An arginine stands out at the binding site of this target, a SAM-dependent methyltransferase from Actinomycetes. It sits on a helix beside small nonpolar residues and offers a binder both a positive charge and a long side chain to lie against. The binder here is a nanobody, and every effect on binding is inferred from computed structures of the complex and their evaluation, with nothing measured.

Target sequence: MDDDGPRGWGAPLHSAVLDVAAVGPGTRLLDLGCGTGRLARAAVDRGAAVTGVDLDADAVAQAAADVPGATFAVRHAQDPPPGPFDVVTAVQLLMHVADPVAVLRRAGRVGGVVVATVWGRDAECDLRVLQEALAARRPGRGPAVSEPARLRAMAERAGLAVERLDEVLVPFSYADEDELLQPLLATPVGRAAARRADPEGLRSTVLETLEPYRTGDGGYRLENLFRVLVARPA

Starting nanobody: EVQLVESGGGLVQPGGSLRLSCAASGYTISNYAMGWYRQAPGKGREFVAAIIWDGDTVYADSVKGRFTISRDNSKNTVYLQMNSLRAEDTAVYYCAALGLYGFIPYYWGQGTQVTVSS

In silico complex, binder last:
């Protein structure tokens, strides 16, 4: 499982980010919250000069091993390395930081364009079905950055001019029920749900709820909306 | 910024008790799941206990009946009451907050050492 989705789910989102920022040979790109380097790898493959930062030292070590064409460091997103960069990316980061305005402000100080992605609203993401079935969080408590008007306002408060705010649908595709359920049921939230009902009863209930998302080849496809913010220093 | 600060660790004899606390800031624990994990020397980090937004709890089999996770939403704090401690409970204990859309921990505390030794 890659973060919250099936292995490799992020590739279409990464492509959209790199396309909208016109990343190519010679682009100087800073990847804030780089994780294990998946976006950085895609950017290096397009010929970019990539720097990635993350607070997770184990993730950074893995990124450095997997993406030798890029430079990685353990650093706070609010304390980016000095620029200049052509592009600063914050892919799936802003919903995980206490102060997204500060992150965006600092990104604008070191880069010519800032591209950030966040989850869409709960109602715009099929993944909500699993979140509700497993009681992952309190109903109706989606993050503020998922609201388009609030995300736009945060970028403006950060001193950025919003150029575009796109929507990208990204499928979470699973080959079978085991690929979908096994990683989720091993999490603390999945274990809590299994305690309320026996594991097989929970499995049956979740799969029945997911029946509308079943594909003709016996797999599942959950469509999730992501917002792609493109902003420039004002 | 989100910050999780653990306290309450220390040295204790087998059969003793400790209470760990995890004070959260920049994160409203009542909306999400919170958990405790531990890491013994030379081993991977392992799940200990979690409490979800509605107050339901789950425990690793190795601690069930001996440890109790709880929270105080007014103090934005999670607790782990550890009773009947054993030498194999020796580890650094980490508080963790699960992500907004994820089922895995996104935020970690710095850890607090628990040592069970005669």
């Amino acid at each position: 499982m890659d973060d919250d989705g099936p292995r490799g789910w992020g590739a279409p989102l990464h492509s959209a980010v790199l396309d909208v920022a016109a990343v190519g040979p010679g682009t100087r790109l800073l990847d804030l919250g780089c994780g294990t380097g998946r976006l950085a790898r895609a950017a290096v493959d397009r010929g970019a000069a990539v720097t990635g930062v993350d607070l997770d030292a184990d993730a950074v070590a893995q990124a450095a091993a997997d993406v030798p064409g890029a430079t990685f460091a353990v650093r706070h997103a609010q304390d980016p390395p000095p620029g200049p960069f052509d592009v600063v990316t914050a892919v799936q980061l802003l919903m995980h930081v206490a102060d997204p305005v500060a992150v965006l402000r600092r990104a604008g100080r070191v880069g010519g364009v800032v591209v950030a992605t966040v989850w869409g609203r709960d109602a715009e993401c099929d993944l909500r079905v699993l979140q509700e079935a497993l009681a992952a969080r309190r109903p109706g408590r989606g993050p503020a950055v998922s609201e388009p008007a609030r995300l736009r306002a945060m970028a403006e408060r950060a001193g950025l001019a919003v150029e575009r705010l796109d929507e990208v649908l990204v499928p979470f595709s699973y080959a079978d029920e085991d690929e979908l359920l096994q990683p989720l049921l091993a999490t603390p939230v999945g274990r809590a749900a299994a305690r309320r009902a026996d594991p097989e009863g929970l499995r049956s209930t979740v799969l029945e709820t997911l029946e509308p998302y079943r594909t003709g080849d016996g797999g599942y496809r959950l469509e999730n909306l992501f917002r792609v913010l493109v902003a420039r220093p004002a | 910024e989100v910050q999780l600060v653990e306290s309450g660790g220390g040295l204790v004899q087998p059969g003793g008790s400790l209470r760990l606390s995890c004070a959260a800031s920049g994160y409203t624990i009542s909306n999400y799941a919170m958990g405790w994990y531990r890491q013994a020397p030379g081993k991977g980090r392992e799940f200990v206990a979690a409490i979800i937004w509605d107050g339901d709890t789950v425990y690793a089999d190795s601690v069930k009946g001996r440890f109790t996770i709880s929270r105080d939403n007014s103090k934005n704090t999670v607790y782990l009451q550890m009773n009947s401690l054993r030498a194999e409970d020796t580890a650094v204990y980490y508080c963790a907050a699960l992500g907004l859309y994820g089922f895995i921990p996104y935020y970690w505390g710095q850890g607090t050492q628990v040592t069970v030794s005669s």

Residues are numbered sequentially along each chain, without an antibody numbering scheme. The arginine is target R196, which initially forms salt bridges with D54 and D56 in the binder's CDR2. Binder CDR1 lies along target R137 and R138, while CDR3 reaches target residues including D4, H96, W119 and Q131. Each step modifies the running best, which at first is the starting nanobody.

## Step 1: Position 53

Substituting W to I at position 53, in CDR2, leaves predicted affinity about the same. The tryptophan lies against target A135, R137 and R138 and hydrogen bonds to the A135 backbone. Isoleucine keeps only the packing with A135 and R137. The pose shifts, adding a backbone bond between binder A33 and target A136 but costing binder Y101 its bonds to G120 and D122. Gains and losses may cancel, and the running best is unchanged.

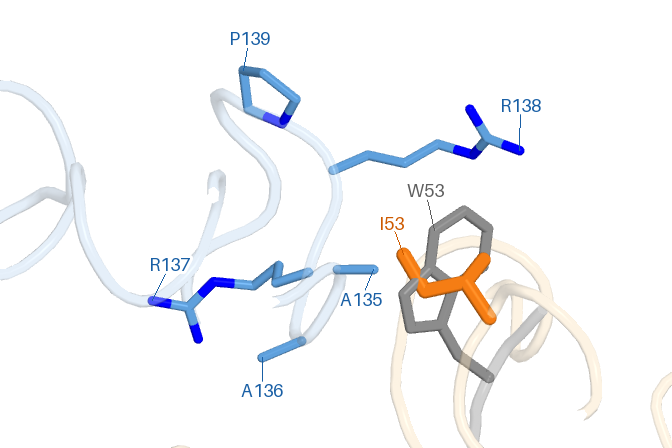
W to I at position 53, with the old side chain gray, the new one orange and target residues A135 to P139 blue. Dashes in these pictures mark polar contacts in a single prediction; the discussion ignores those that don't recur across predictions.

## Step 2: Position 58

V to F at position 58, in CDR2, gives a poorer predicted binder. Valine nestles against target P188, R191 and A192. The variant cannot be placed reliably, so its contacts are unknown, though the ring may be too bulky for this spot. V58 stays.

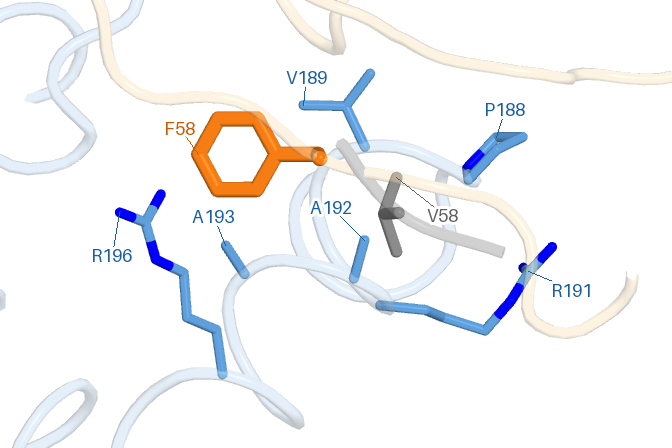
V to F at position 58, near target P188, R191 and A192.

## Step 3: Positions 53 and 100

Together, W to I at position 53 and L to I at position 100 are expected to enhance affinity. Binder I53 and A33 form backbone hydrogen bonds with target A135 and A136 respectively, pairing main chain with main chain along the target loop. In CDR3, I100 touches target Q131 where leucine touched P143. Binder D56 loses its salt bridge to R196.

I53 alone makes little difference and I100 is not tested alone, so the gain could come from I100 or from the combination. Both enter the running best.

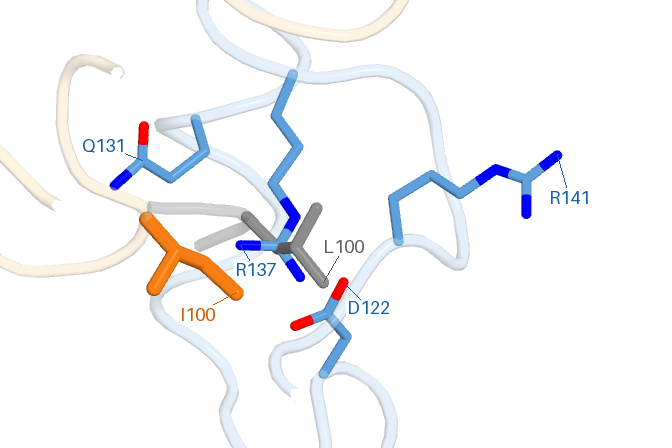
L to I at position 100, with the old binder laid onto the new pose, near target D122, Q131 and R137.

## Step 4: Position 102

With G to K at position 102, in CDR3, predicted affinity decreases sharply. Glycine only grazes target D3 and D4, and the lysine variant yields no trustworthy pose, so contacts cannot explain the drop. Nearby acidic residues are evidently not enough to favor a positive charge in this design, and the substitution is dropped.

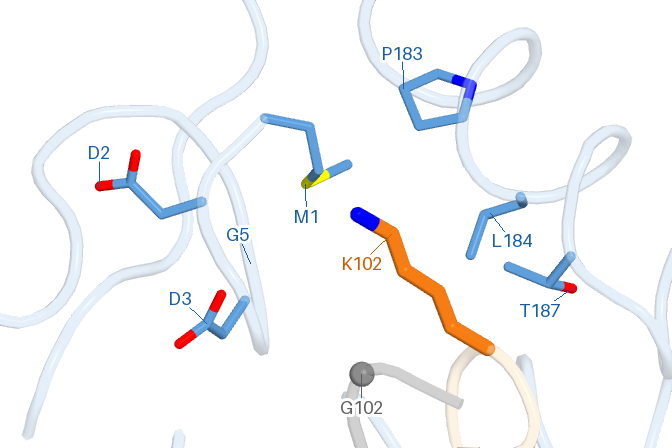
G to K at position 102, with the variant laid onto the earlier pose, near target D2, D3 and L184.

## Step 5: Position 54

D to W at position 54, in CDR2, makes a better predicted binder. The aspartate's salt bridge to target R196 gives way to a ring resting against A135, A193 and R196, plus a hydrogen bond from the binder backbone to R196. Binder D56 also regains its salt bridge with that arginine. The benefit plausibly comes from covering more surface while a neighbor pairs with the charge. W54 is carried forward.

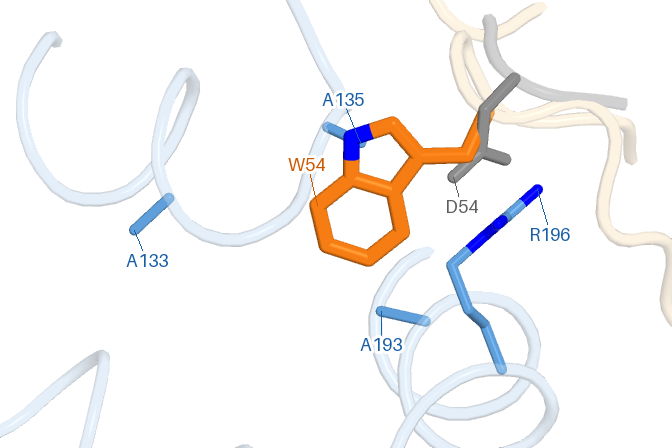
D to W at position 54, with target A133, A135, A193 and R196.

## Step 6: Position 105

After P to H at position 105, in CDR3, predicted affinity increases. Proline makes only glancing contact with target H96, and histidine does little more with M95 and H96, while binder Y101 loses contact with F172. These contacts do not account for the gain, although removing proline may let the loop adopt another shape. H105 joins the running best.

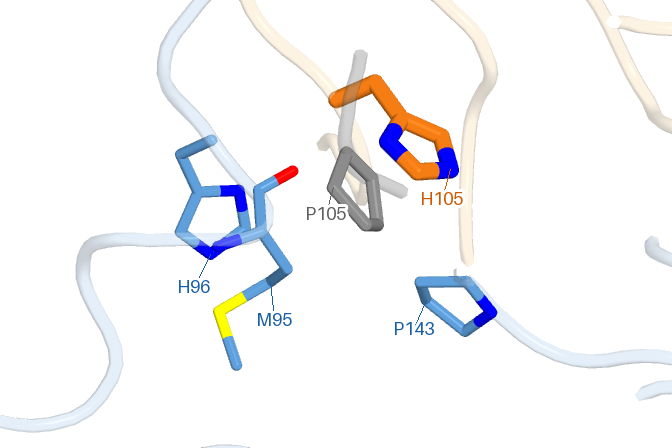
P to H at position 105, near target M95, H96 and P143.

## Step 7: Position 102

G to K at position 102, now made alongside W54 and H105, is expected to enhance affinity. Glycine has no consistent target partner here, whereas lysine lies along target D2, forms a salt bridge with it and bonds to D4 through its own backbone. Binder Y101 also gains contact with target P6.

The same substitution fares very badly in step 4, so its value depends on the surrounding sequence. Perhaps replacing the nearby proline lets the loop present the lysine, but the roles of H105 and W54 are not separated. K102 is kept.

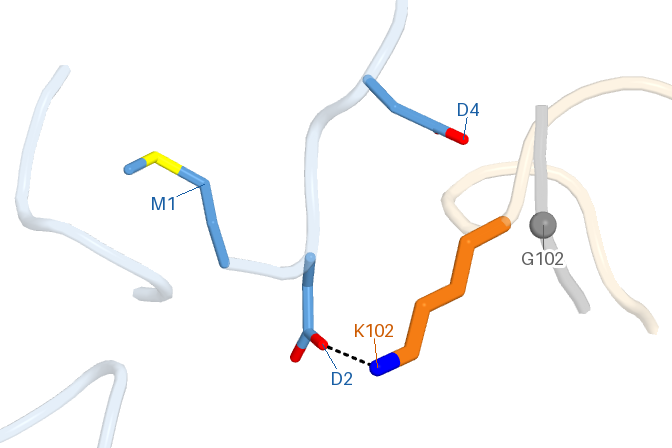
G to K at position 102, with target M1, D2 and D4.

## Step 8: Position 54

W to Y at position 54 has little effect on predicted affinity. Tyrosine still meets target A135 and R196, though it lacks the A193 contact and the backbone bond to R196. Either aromatic ring seems able to cover the arginine's side chain. The running best retains W54.

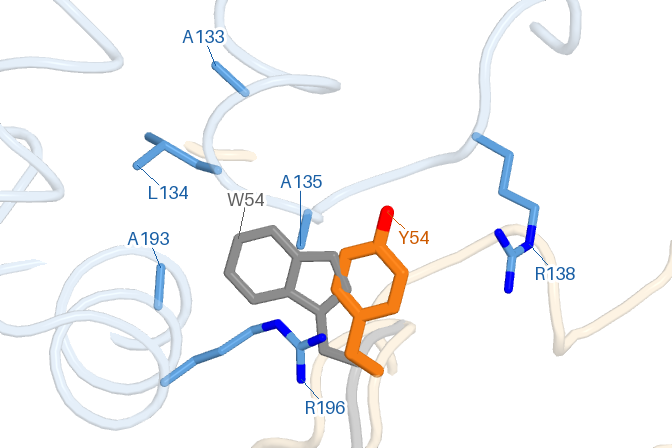
W to Y at position 54, with target A135, A193 and R196.

## Step 9: Position 100

I to W at position 100 produces a far poorer predicted binder. The modelled CDR3 contacts have changed since step 3, and I100 now sits among target L127, L130, Q131, L134 and L184, with its backbone bonded to Q131 and T187. Tryptophan reaches the same leucine-rich patch but loses those bonds, and binder I53 loses its backbone bond to A135. The large ring probably displaces the main chain, and I100 stays.

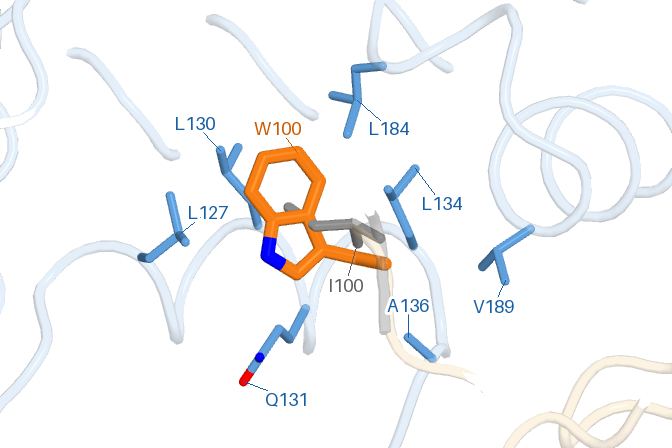
I to W at position 100, among target L127, L130, Q131, L134 and L184.

## Step 10: Position 103

With F to V at position 103, in CDR3, predicted affinity holds roughly steady. Phenylalanine touches target D3, D4, G5, W9, W119 and F172, while valine keeps only W9 and the backbone bond to H96. New contacts from binder Y101 to L127 and from I104 to Q131 may compensate. An extensively contacting side chain can thus be replaceable, though F103 remains in the running best.

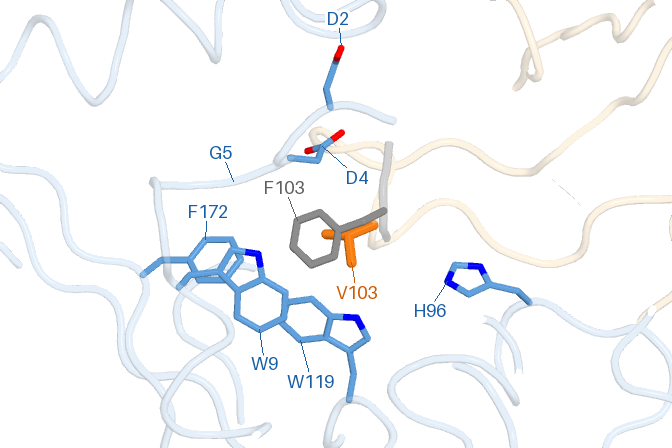
F to V at position 103, with target W9, H96, W119 and F172.

## Step 11: Position 102

K to Y at position 102 gives a comparable predicted binder. The salt bridge to target D2 disappears, but the bond from this position's backbone to D4 persists. This suggests that the gain in step 7 does not require a positive charge and may owe more to backbone placement. K102 is retained.

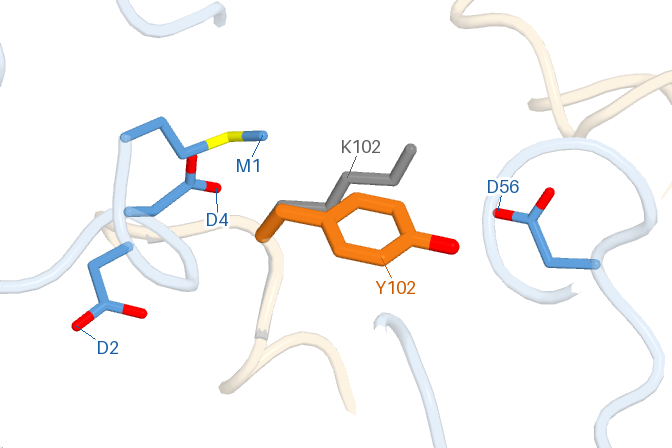
K to Y at position 102, near target M1, D2 and D4.

## Step 12: Position 101

Y to R at position 101, in CDR3, is expected to reduce affinity greatly. Tyrosine fits against target D4, G5, P6, F172 and L184 and hydrogen bonds to Y174. Arginine touches D3, D4 and L184 without forming a salt bridge. It appears to give up a well-matched aromatic site and gain little from the nearby acids. Y101 stays.

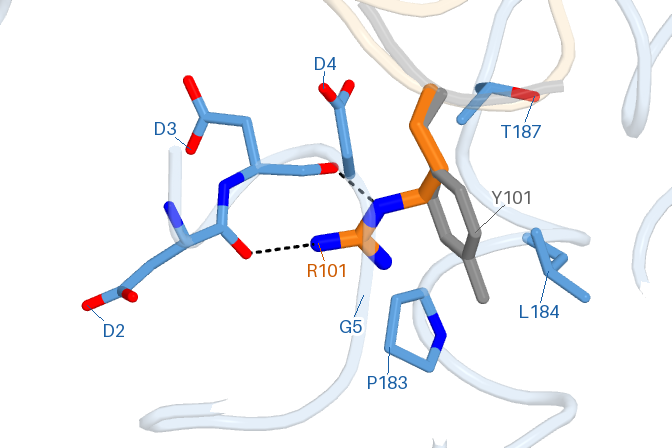
Y to R at position 101, near target D3, D4, G5 and L184.

## Step 13: Position 100

Following I to E at position 100, predicted affinity decreases steeply. The pose shifts, and glutamate lies away from the leucine-rich patch, next to target P143. It forms a salt bridge with R137 but also approaches the like charge of D122. The new ion pair seems a poor exchange for the lost nonpolar packing and backbone bonds, and I100 is kept.

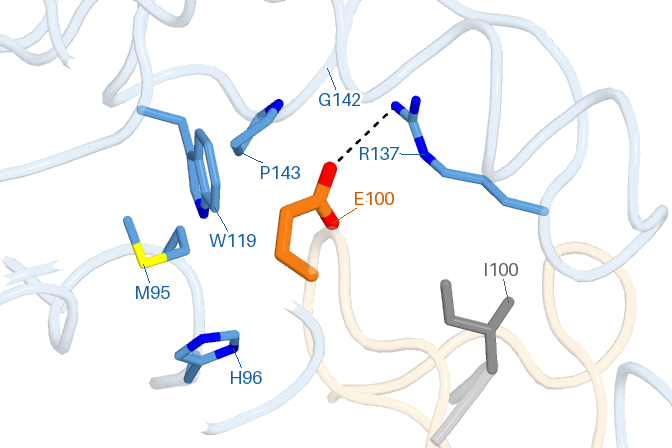
I to E at position 100, with the old binder laid onto the new pose, near target W119, R137 and P143.

## Step 14: Positions 101 and 106

Combining Y to L at position 101 with Y to L at position 106, both in CDR3, yields a poorer predicted binder. L101 touches target D4 and L127, without the F172 contact or the Y174 hydrogen bond. Binder Y106 lies against M95, W119, R137 and P143 and bonds to W119, whereas L106 reaches only P143. Leucine offers neither a flat ring nor a hydroxyl, so either substitution could be responsible. Both tyrosines stay.

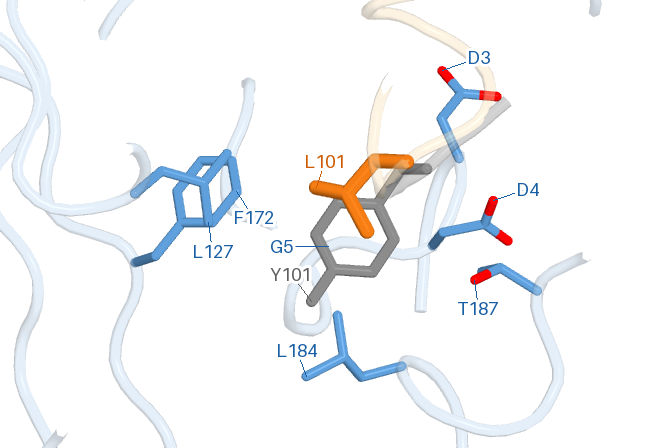
Y to L at position 101, with target D4, L127, F172 and L184.

## Step 15: Position 52

I to V at position 52, in CDR2, is expected to reduce affinity. Isoleucine spans target A135, V189, A192 and A193, while valine, one carbon smaller, reaches only V189 and A192. Binder W54 also loses its A193 contact and backbone bond to R196, suggesting that I52 helps seat its neighbor. The running best keeps I52.

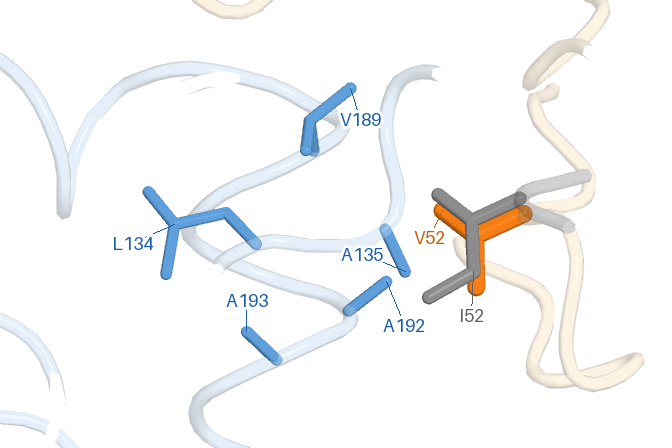
I to V at position 52, with target A135, V189, A192 and A193.

## Step 16: Position 59

Y to G at position 59, in CDR2, leaves predicted affinity essentially level. Tyrosine scarcely reaches target R191, and glycine bonds to that residue through its backbone. The ring seems to add little to the interface, but removing it brings no clear benefit, so Y59 remains.

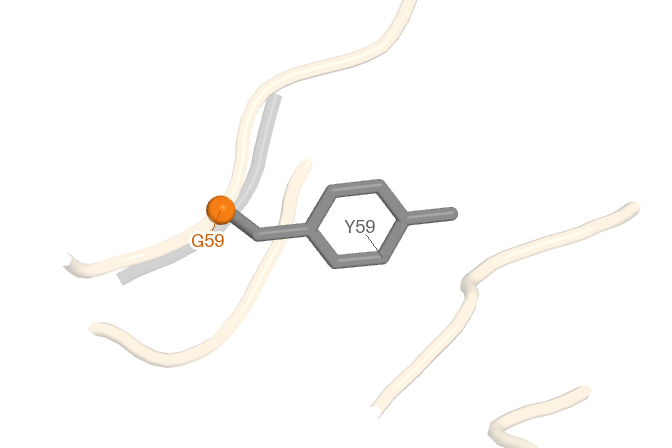
Y to G at position 59, with no target residue close enough to be drawn.

## Step 17: Position 52

With I to L at position 52, predicted affinity decreases. Leucine keeps target V189, A192 and A193 but, like valine, misses A135. Binder W54 again loses its A193 contact and backbone bond to R196. Since leucine and isoleucine are the same size, shape appears to matter here as well as bulk. I52 stays.

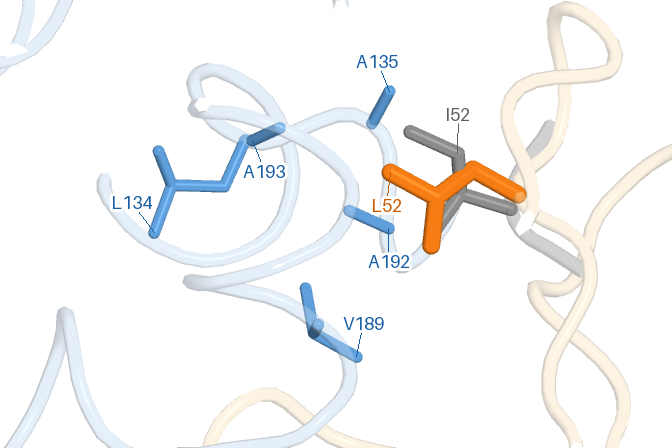
I to L at position 52, with target A135, V189, A192 and A193.

## The resulting design

The overall best is the design from step 7, which carries I53, W54, I100, K102 and H105. It is a far better predicted binder than the starting nanobody, and its interface is modelled with confidence.

Final sequence: EVQLVESGGGLVQPGGSLRLSCAASGYTISNYAMGWYRQAPGKGREFVAAIIIWGDTVYADSVKGRFTISRDNSKNTVYLQMNSLRAEDTAVYYCAALGIYKFIHYYWGQGTQVTVSS

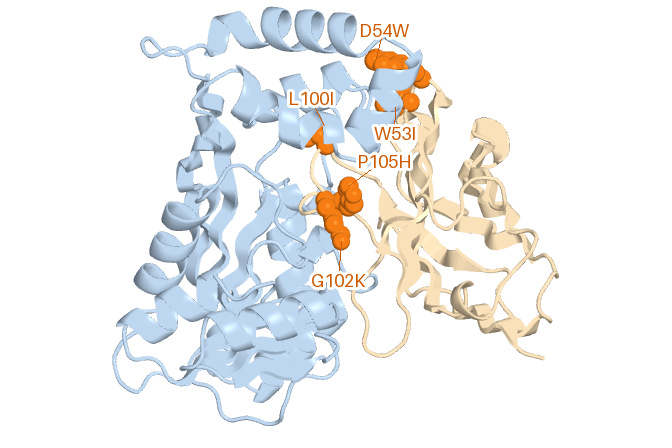
The whole final complex, with the target pale blue, the binder pale orange and the side chains that differ from the start as orange spheres.

## What the predictions favor

In binder CDR2, the predictions favor isoleucine at 52, between target A135 and the surface around A192, and a compact valine at 58. Target R196 is best served by an aromatic residue at 54, either tryptophan or tyrosine, with binder D56 supplying the opposite charge. The backbones of binder N31, A33 and I53 pair with the target loop from A135 to R138.

In CDR3, they favor isoleucine at 100 for the leucine-rich patch and tyrosine at 101 for target F172 and Y174. Binder Y106 looks worth keeping, although it is never tested alone. Histidine is preferred to proline at 105, and with W54 and H105 present, position 102 does well with lysine or tyrosine. Positions 59 and 103 tolerate the smaller residues tried.

The predictions weigh most heavily against tryptophan or glutamate at 100, arginine at 101, and lysine at 102 while D54 and P105 remain. They also disfavor phenylalanine at 58, leucines at 101 and 106 together, and even the conservative valine or leucine at 52.